# Designing a minibinder for an RCK N-terminal domain-containing protein

The target is an RCK N-terminal domain-containing protein from a Chloroflexota bacterium.

Target sequence: MKITIIGINEITEHVLRYIEDICENIVMYDTEISADLKNKYKSKNNITIIEHNDIEKDLFSISDKAERLLILTKDDVKNIFFYYKIRNYNNDLKLLVLINDFSLYEIYFEKQINVINQINLEKENLLTKLNL

Starting minibinder: MSEDDLFLKSLAFVLYFIKELKESGRITRRQAERLFKHGPESIFSNFKDLLGEKAEELYREVLEEGREMGMSEEEVVKELIKVLRLVIEKKARQ

A model of the two together, with the target as the first chain:
Amino acid sequence: MKITIIGINEITEHVLRYIEDICENIVMYDTEISADLKNKYKSKNNITIIEHNDIEKDLFSISDKAERLLILTKDDVKNIFFYYKIRNYNNDLKLLVLINDFSLYEIYFEKQINVINQINLEKENLLTKLNL
Amino acid sequence: MSEDDLFLKSLAFVLYFIKELKESGRITRRQAERLFKHGPESIFSNFKDLLGEKAEELYREVLEEGREMGMSEEEVVKELIKVLRLVIEKKARQ
Repeated sequence: MKITIIGINEITEHVLRYIEDICENIVMYDTEISADLKNKYKSKNNITIIEHNDIEKDLFSISDKAERLLILTKDDVKNIFFYYKIRNYNNDLKLLVLINDFSLYEIYFEKQINVINQINLEKENLLTKLNL
Repeated sequence: MSEDDLFLKSLAFVLYFIKELKESGRITRRQAERLFKHGPESIFSNFKDLLGEKAEELYREVLEEGREMGMSEEEVVKELIKVLRLVIEKKARQ
């Protein structure tokens, strides 16, 4: 089971606590990754972090390598843009999108888009949304 | 399916339009106050001049989706105003 994540932050770390022991391979992308974060994940055999200067430029190639893609940045507009671009490019990829603003989350949830919000980020809900 | 696609593209456009306006500083304090007082129509009268790069790309994609549904540009803009109003009203309740 391979999980690909865009965005490394406290939400990402919360998600990892639920999935890292059940996933064979987790690849995480972000634009600026501190040395502390690199060291933190260096000892974890199933986790790879990739510092990428321009994720938007390579968004489609990142999605082509993904089995399940989680878009977890702290910027809702960026997450929605990435979702839109990937869905137009590959309608079949399993996507999960973080929307931090609850009002925006509700709009997307009501449209049956696969979204999560901090308020309902719990293990059973996450596993269901990832089809795990 | 086509209606949901138009709504989602319209929402992405509206969110980027607001983001790029805020970042560019193109709307003044008075224009922002007018948006909240009179609604999004006052901004949309000249909105094409306010488009940033990403919002412009998304606008063209929304127009293309609307055209496939038989909508004129005027009809698409009316839909975009409705979506903008929804976003503004939802955020004002926070």

All structures and binding effects described here are computed predictions, and none was measured experimentally.

## 1. Design with F7E

F7E is predicted to be deleterious relative to the starting design, which remains the incumbent, the best design so far and the basis for the next change. Binder Phe7, in helix 1, rests against target Ile107 and Lys111; with glutamate there, the binder cannot be placed reliably. An acid could pair with the lysine, but nonpolar contact appears more valuable.

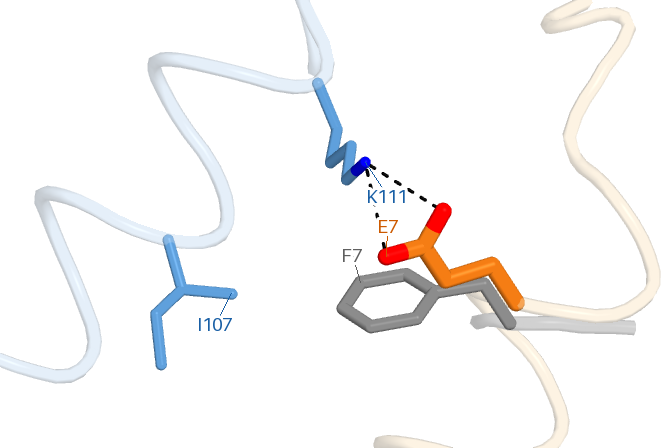
F7E beside target Ile107 and Lys111, with the old side chain gray, the new one orange and target residues blue. Dashes in these pictures mark polar contacts in a single prediction; some don't hold up in repeat predictions, and the text doesn't count them.

## 2. Design with D4A

The prediction for D4A is deleterious. Binder Asp4, early in helix 1, forms a salt bridge with target Lys111. Alanine has no charge to offer, which probably explains why the modelled complex becomes uncertain.

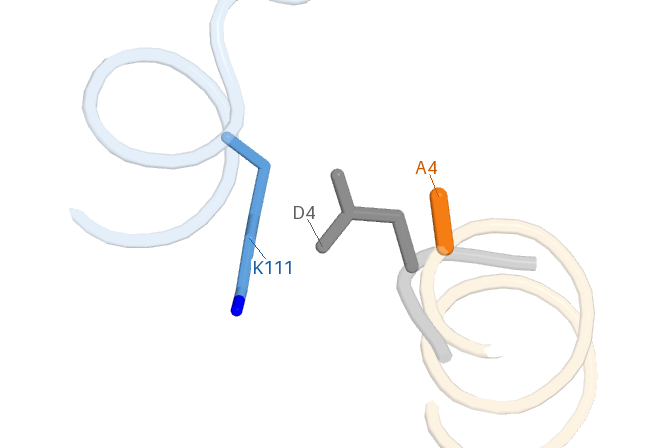
D4A next to target Lys111.

## 3. Design with K19Y

K19Y is expected to be deleterious. Further along helix 1, binder Lys19 pairs with target Asp75 and touches Val77. Tyrosine could cover a valine but cannot replace the ion pair, a plausible reason that no dependable binding mode emerges.

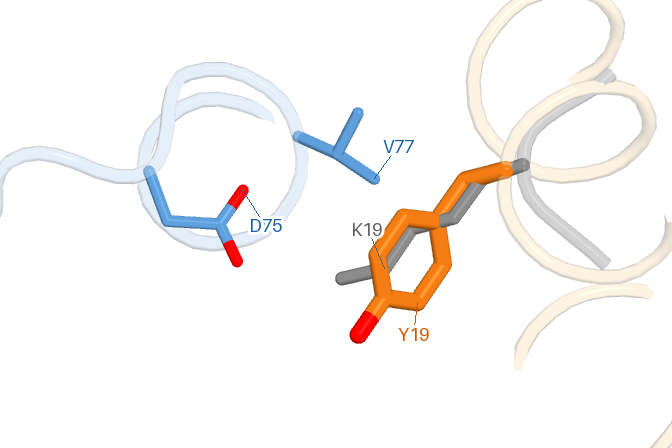
K19Y with target Asp75 and Val77.

## 4. Design with F7K, L11K and V76T

Together, F7K, L11K and V76T are predicted to be strongly deleterious. In the incumbent, binder Phe7 covers target Ile107 and Lys111, while binder Leu11, a turn away, meets target Tyr108. Binder Val76, in helix 5, has no lasting target contact. The new complex is poorly defined, perhaps because two positive charges land on a largely nonpolar patch beside a lysine, though no change is isolated.

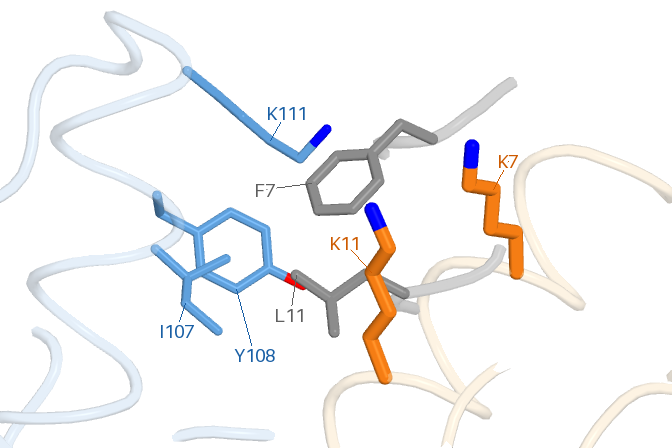
L11K and F7K facing target Ile107, Tyr108 and Lys111.

## 5. Design with L8K

On its own, L8K is predicted to be strongly deleterious. Binder Leu8, in helix 1, nestles among target Tyr108, Lys111 and Ile113, and the lysine version finds no convincing fit. Burying a charge is costly, especially near a like charge, so this site seems to need a hydrophobic side chain.

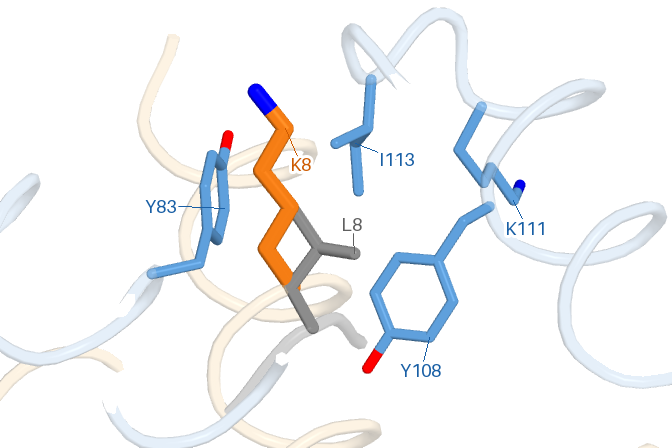
L8K among target Tyr83, Tyr108, Lys111 and Ile113.

## 6. Design with L15W and E61K

Combining L15W with E61K has a deleterious predicted effect. Binder Leu15, in helix 1, contacts target Val77, Ile80 and Leu104. Binder Glu61, in helix 4, lies against target Tyr84, hydrogen-bonds to it and pairs with target Lys85. Tryptophan may be too bulky, and the new lysine may repel Lys85; the model is too uncertain to distinguish these explanations.

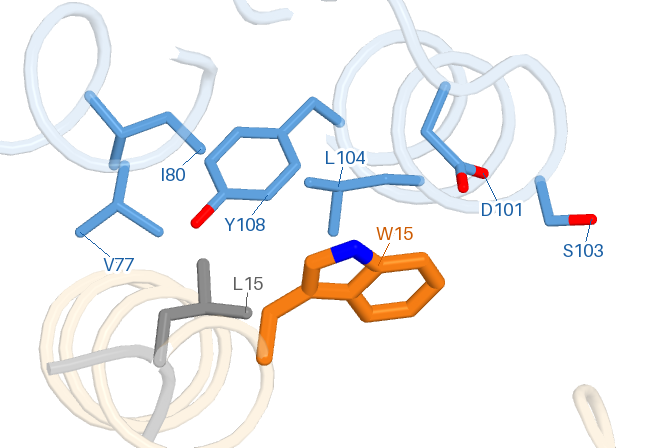
L15W and its target neighbours, including Val77, Ile80 and Leu104.

## 7. Design with F7Y, E61R and K91R

The set F7Y, E61R and K91R is predicted to be deleterious, and its contacts cannot be trusted. Tyrosine retains the ring of binder Phe7, and arginine retains the charge with which binder Lys91, in helix 5, engages target Asp101. Reversing the charge of binder Glu61 beside target Lys85 is the most drastic step chemically, making it a suspect without proving it responsible.

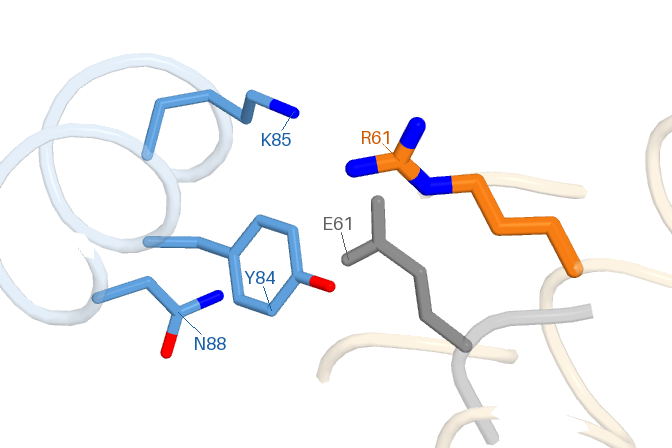
E61R laid onto the earlier design's pose, near target Tyr84, Lys85 and Asn88.

## 8. Design with K19V and K54M

K19V and K54M are jointly expected to be deleterious. Binder Lys19 forms a salt bridge with target Asp75, and binder Lys54, in helix 4, forms one with target Glu56. They also touch target Val77 and Phe81, respectively. Nonpolar replacements might preserve that packing but forfeit both ion pairs, which may be why the binder's position becomes unclear.

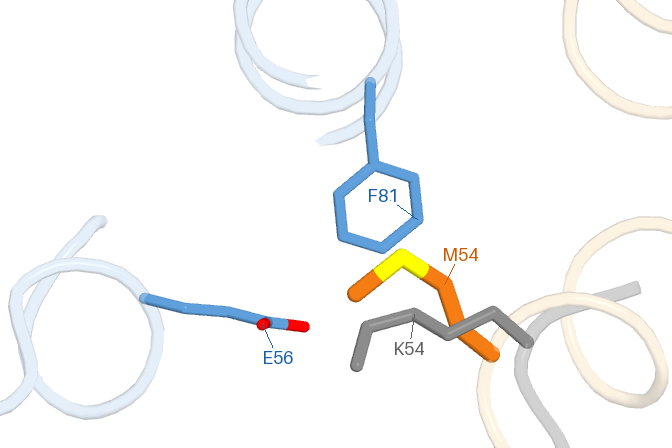
K54M beside target Glu56 and Phe81.

## 9. Design with D5N

D5N is predicted to be beneficial, and this design becomes the incumbent. Neither binder Asp5 nor its replacement, in helix 1, holds a steady contact with the target. The change removes a negative charge while preserving size, but the contacts do not explain the gain.

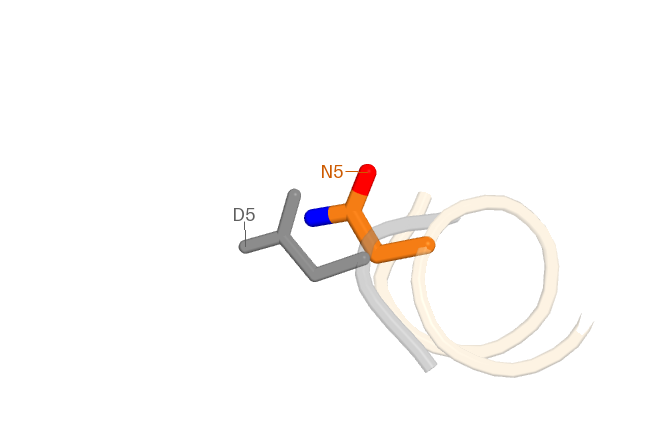
D5N, with no target residue near enough to be drawn.

## 10. Design with Y16N and K54E

For Y16N with K54E, the prediction is strongly deleterious. Binder Tyr16, in helix 1, lies across target Val77 and Phe81, while binder Lys54 touches that same phenylalanine and pairs with target Glu56. No reliable arrangement remains. Losing the aromatic surface, setting an acid against an acid, or both could account for this.

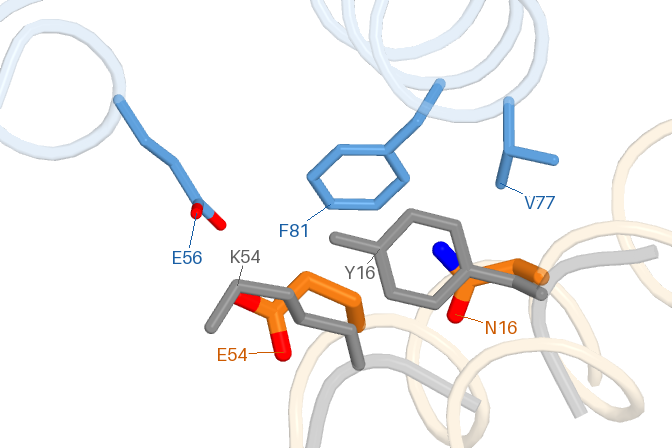
K54E and Y16N with target Glu56, Val77 and Phe81.

## 11. Design with A12V and S42E

A12V and S42E together are predicted to be beneficial, and both join D5N in the incumbent. Binder Ala12, in helix 1, only grazes target Ile80 and Tyr108, whereas valine reaches target Tyr84. Binder position 42, in helix 3, has no steady target contact before or after.

Elsewhere, binder Leu15 and Leu86 regain contact with target Ile80 and Ile107, respectively, and binder Lys90 gains a salt bridge to target Glu106. Binder Lys54 loses its packing against target Glu56 but keeps the ion pair. Better filling by valine is a reasonable interpretation, although S42E may contribute.

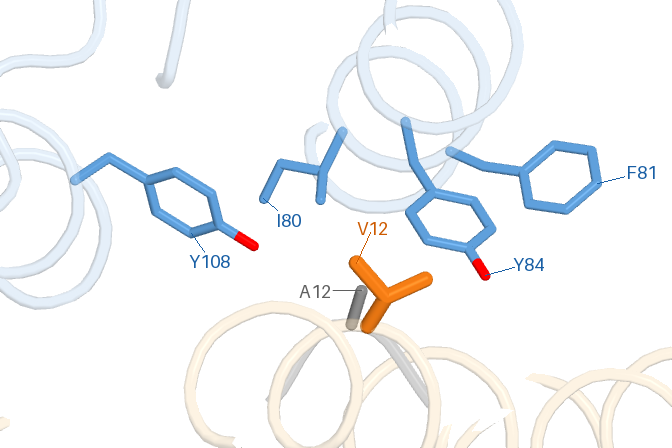
A12V among target Ile80, Phe81, Tyr84 and Tyr108.

## 12. Design with F7Y, K9R and L86M

The predicted effect of F7Y, K9R and L86M is neutral, so the incumbent stands. Binder Tyr7 keeps the ring contacts with target Ile107 and Lys111, and binder Met86, in helix 5, meets Ile107 as leucine does. In helix 1, binder Arg9 retains lysine's contact with target Tyr84 and adds hydrogen bonds to it and to target Asn88. The salt bridge from binder Lys90 to target Glu106 disappears, possibly offsetting those additions.

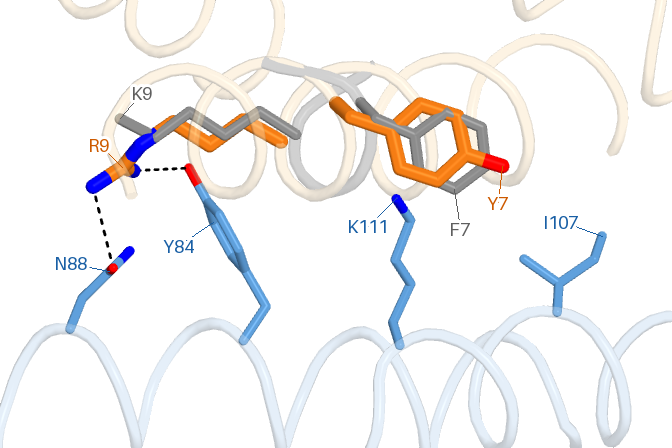
F7Y and K9R with target Tyr84, Asn88, Ile107 and Lys111.

## 13. Design with L11Q, R60K and K90A

L11Q, R60K and K90A are predicted to be strongly deleterious as a group, leaving the interface unresolved. Glutamine puts a polar amide where binder Leu11 meets target Tyr108. Alanine strips away the reach and charge of binder Lys90, in helix 5, which touches target Ser103 and Ile107 and pairs with Glu106. Either seems a likelier cause than the conservative change at binder Arg60, a helix 4 residue without steady target contact.

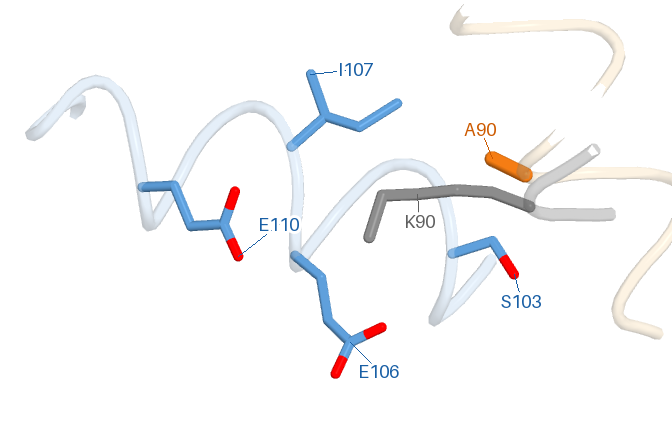
K90A near target Ser103, Glu106, Ile107 and Glu110.

## 14. Design with K9L

K9L alone is predicted to be neutral and is not adopted. Binder Leu9 leans on target Tyr84 as lysine does, suggesting that the charge is dispensable. Binder Leu58 and Glu61 lose their contacts with that tyrosine, including the hydrogen bond, at no evident net cost.

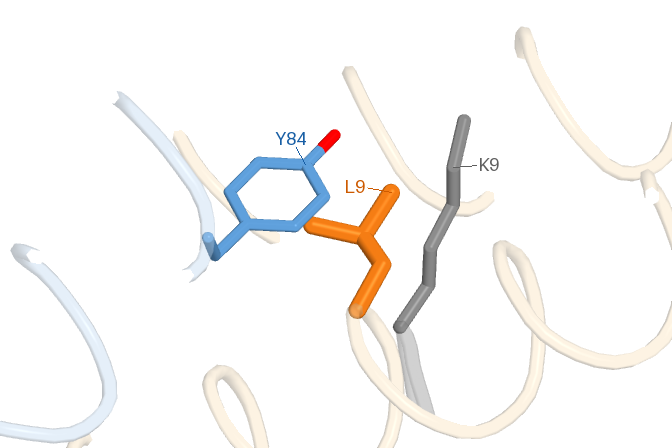
K9L next to target Tyr84.

## 15. Design with L8D, K90V and Q94L

A strongly deleterious effect is predicted for L8D, K90V and Q94L, with no credible bound arrangement. Aspartate brings a charge to where binder Leu8 sits against target Tyr108 and Lys111; considered alongside L8K, this suggests that neither sign suits the site. However, K90V also removes the partner of target Glu106, and Q94L alters the binder's terminal loop where it touches target Ser103, so the cause may be shared.

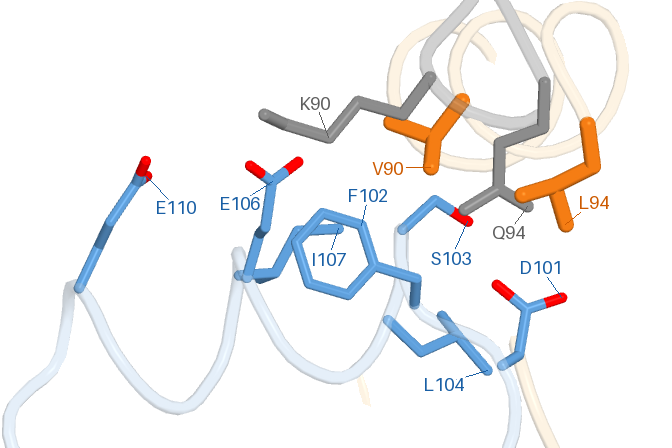
K90V and Q94L laid onto the earlier design's pose, with target residues including Ser103, Glu106 and Ile107.

## 16. Design with K9L, L15A and K54R

The combination of K9L, L15A and K54R is predicted to be beneficial, and all three enter the incumbent. Binder Leu9 stays on target Tyr84. Binder Ala15 keeps contact with target Leu104 but gives up Val77 and Ile80, while binder Arg54 preserves the salt bridge to target Glu56 and the contact with Phe81.

Around them, binder Val12 shifts from target Tyr84 to Ile80, binder Leu11 reaches target Ile107, and binder Asn5 hydrogen-bonds to target Asn88. Target Tyr84 loses its contact with binder Leu58 and its hydrogen bond to binder Glu61. A smaller residue at position 15 may let helix 1 settle differently, but although K9L alone was neutral, neither L15A nor K54R can be credited individually.

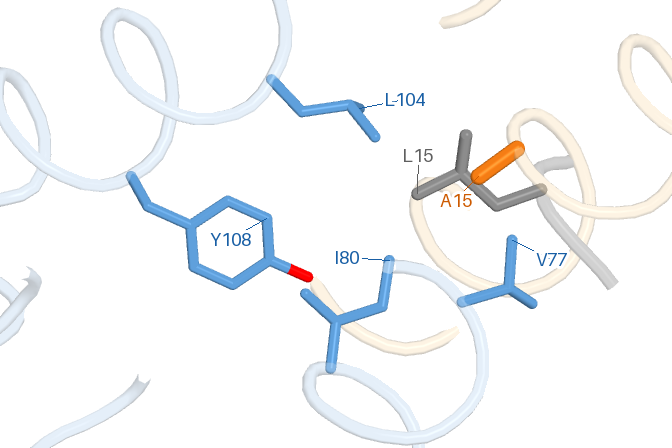
L15A among target Val77, Ile80, Leu104 and Tyr108.

## 17. Design with K19F and E65Y

K19F with E65Y is expected to be strongly deleterious. Binder Lys19 pairs with target Asp75, and binder Glu65, in helix 4, merely brushes target Tyr84. Neither aromatic replacement establishes a steady target contact. Loss of the salt bridge is an explanation consistent with the K19Y and K19V designs, though E65Y may add to the penalty.

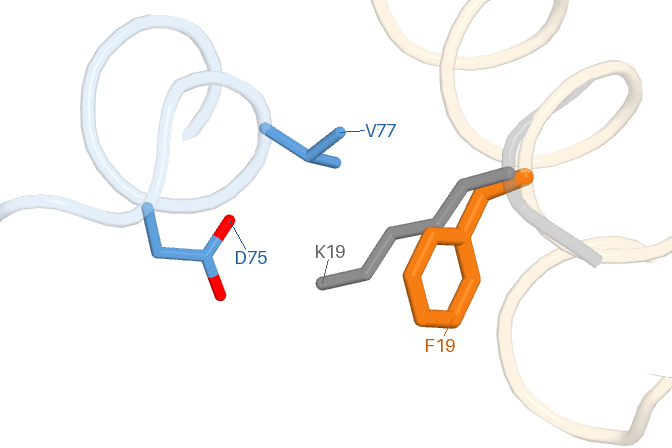
K19F beside target Asp75 and Val77.

## 18. Design with F7I and L11Q

Pairing F7I with L11Q is predicted to be strongly deleterious. Binder Phe7 and Leu11 together cover target Ile107, Tyr108 and Lys111, and without them the binder's placement is doubtful. Isoleucine lacks the broad ring, and glutamine is polar. Every design with a polar residue at position 11 fares much worse, although each carries other changes too.

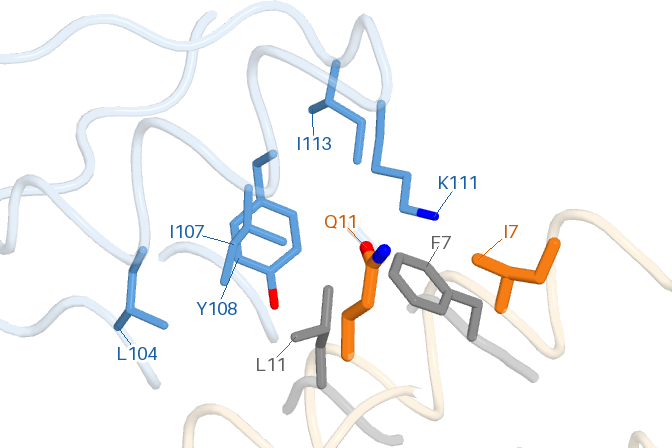
L11Q and F7I facing target residues including Ile107, Tyr108 and Lys111.

## The final design and what the target favors

The best design overall is design 16, carrying D5N, K9L, A12V, L15A, S42E and K54R. Together these changes are predicted to be strongly beneficial relative to the start, and the interface is modelled with confidence.

Final minibinder: MSEDNLFLLSLVFVAYFIKELKESGRITRRQAERLFKHGPEEIFSNFKDLLGERAEELYREVLEEGREMGMSEEEVVKELIKVLRLVIEKKARQ

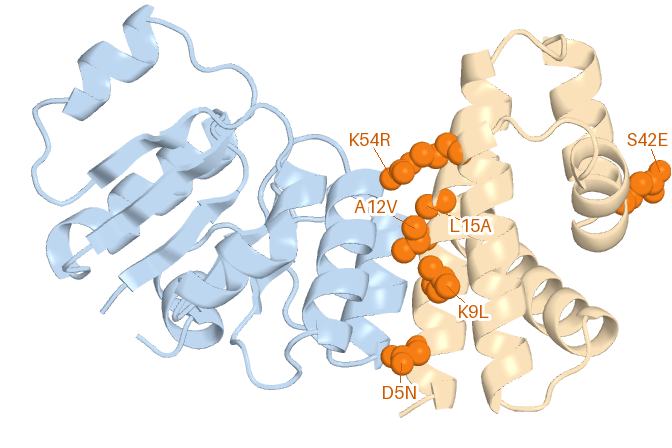
The whole final complex, with the target pale blue, the binder pale orange and side chains that differ from the start as orange spheres.

The predictions favor a nonpolar face on binder helix 1: an aromatic ring at position 7 and leucines at 8 and 11, covering target Ile107, Tyr108 and Ile113. Further along, binder Val12, Ala15 and Tyr16 fit against target Val77, Ile80, Phe81 and Leu104, although support for them comes from combined changes. Binder position 5 does better with asparagine than aspartate, while position 9 accepts lysine, arginine or leucine.

Around that face, the predictions favor complementary charges. Binder Asp4 pairs with target Lys111, and binder Lys19, Arg54 and Lys91 pair with target Asp75, Glu56 and Asp101, respectively. Binder Lys90 engages target Glu106 and Glu110. Single changes support these pairings only at positions 4 and 19.

The predictions argue against charged or strongly polar residues at binder positions 7, 8 and 11, and against trading the surrounding salt bridges for nonpolar or aromatic side chains. More tentatively, they disfavor tryptophan at 15, a small polar residue at 16, and charge reversals at 54 or 61.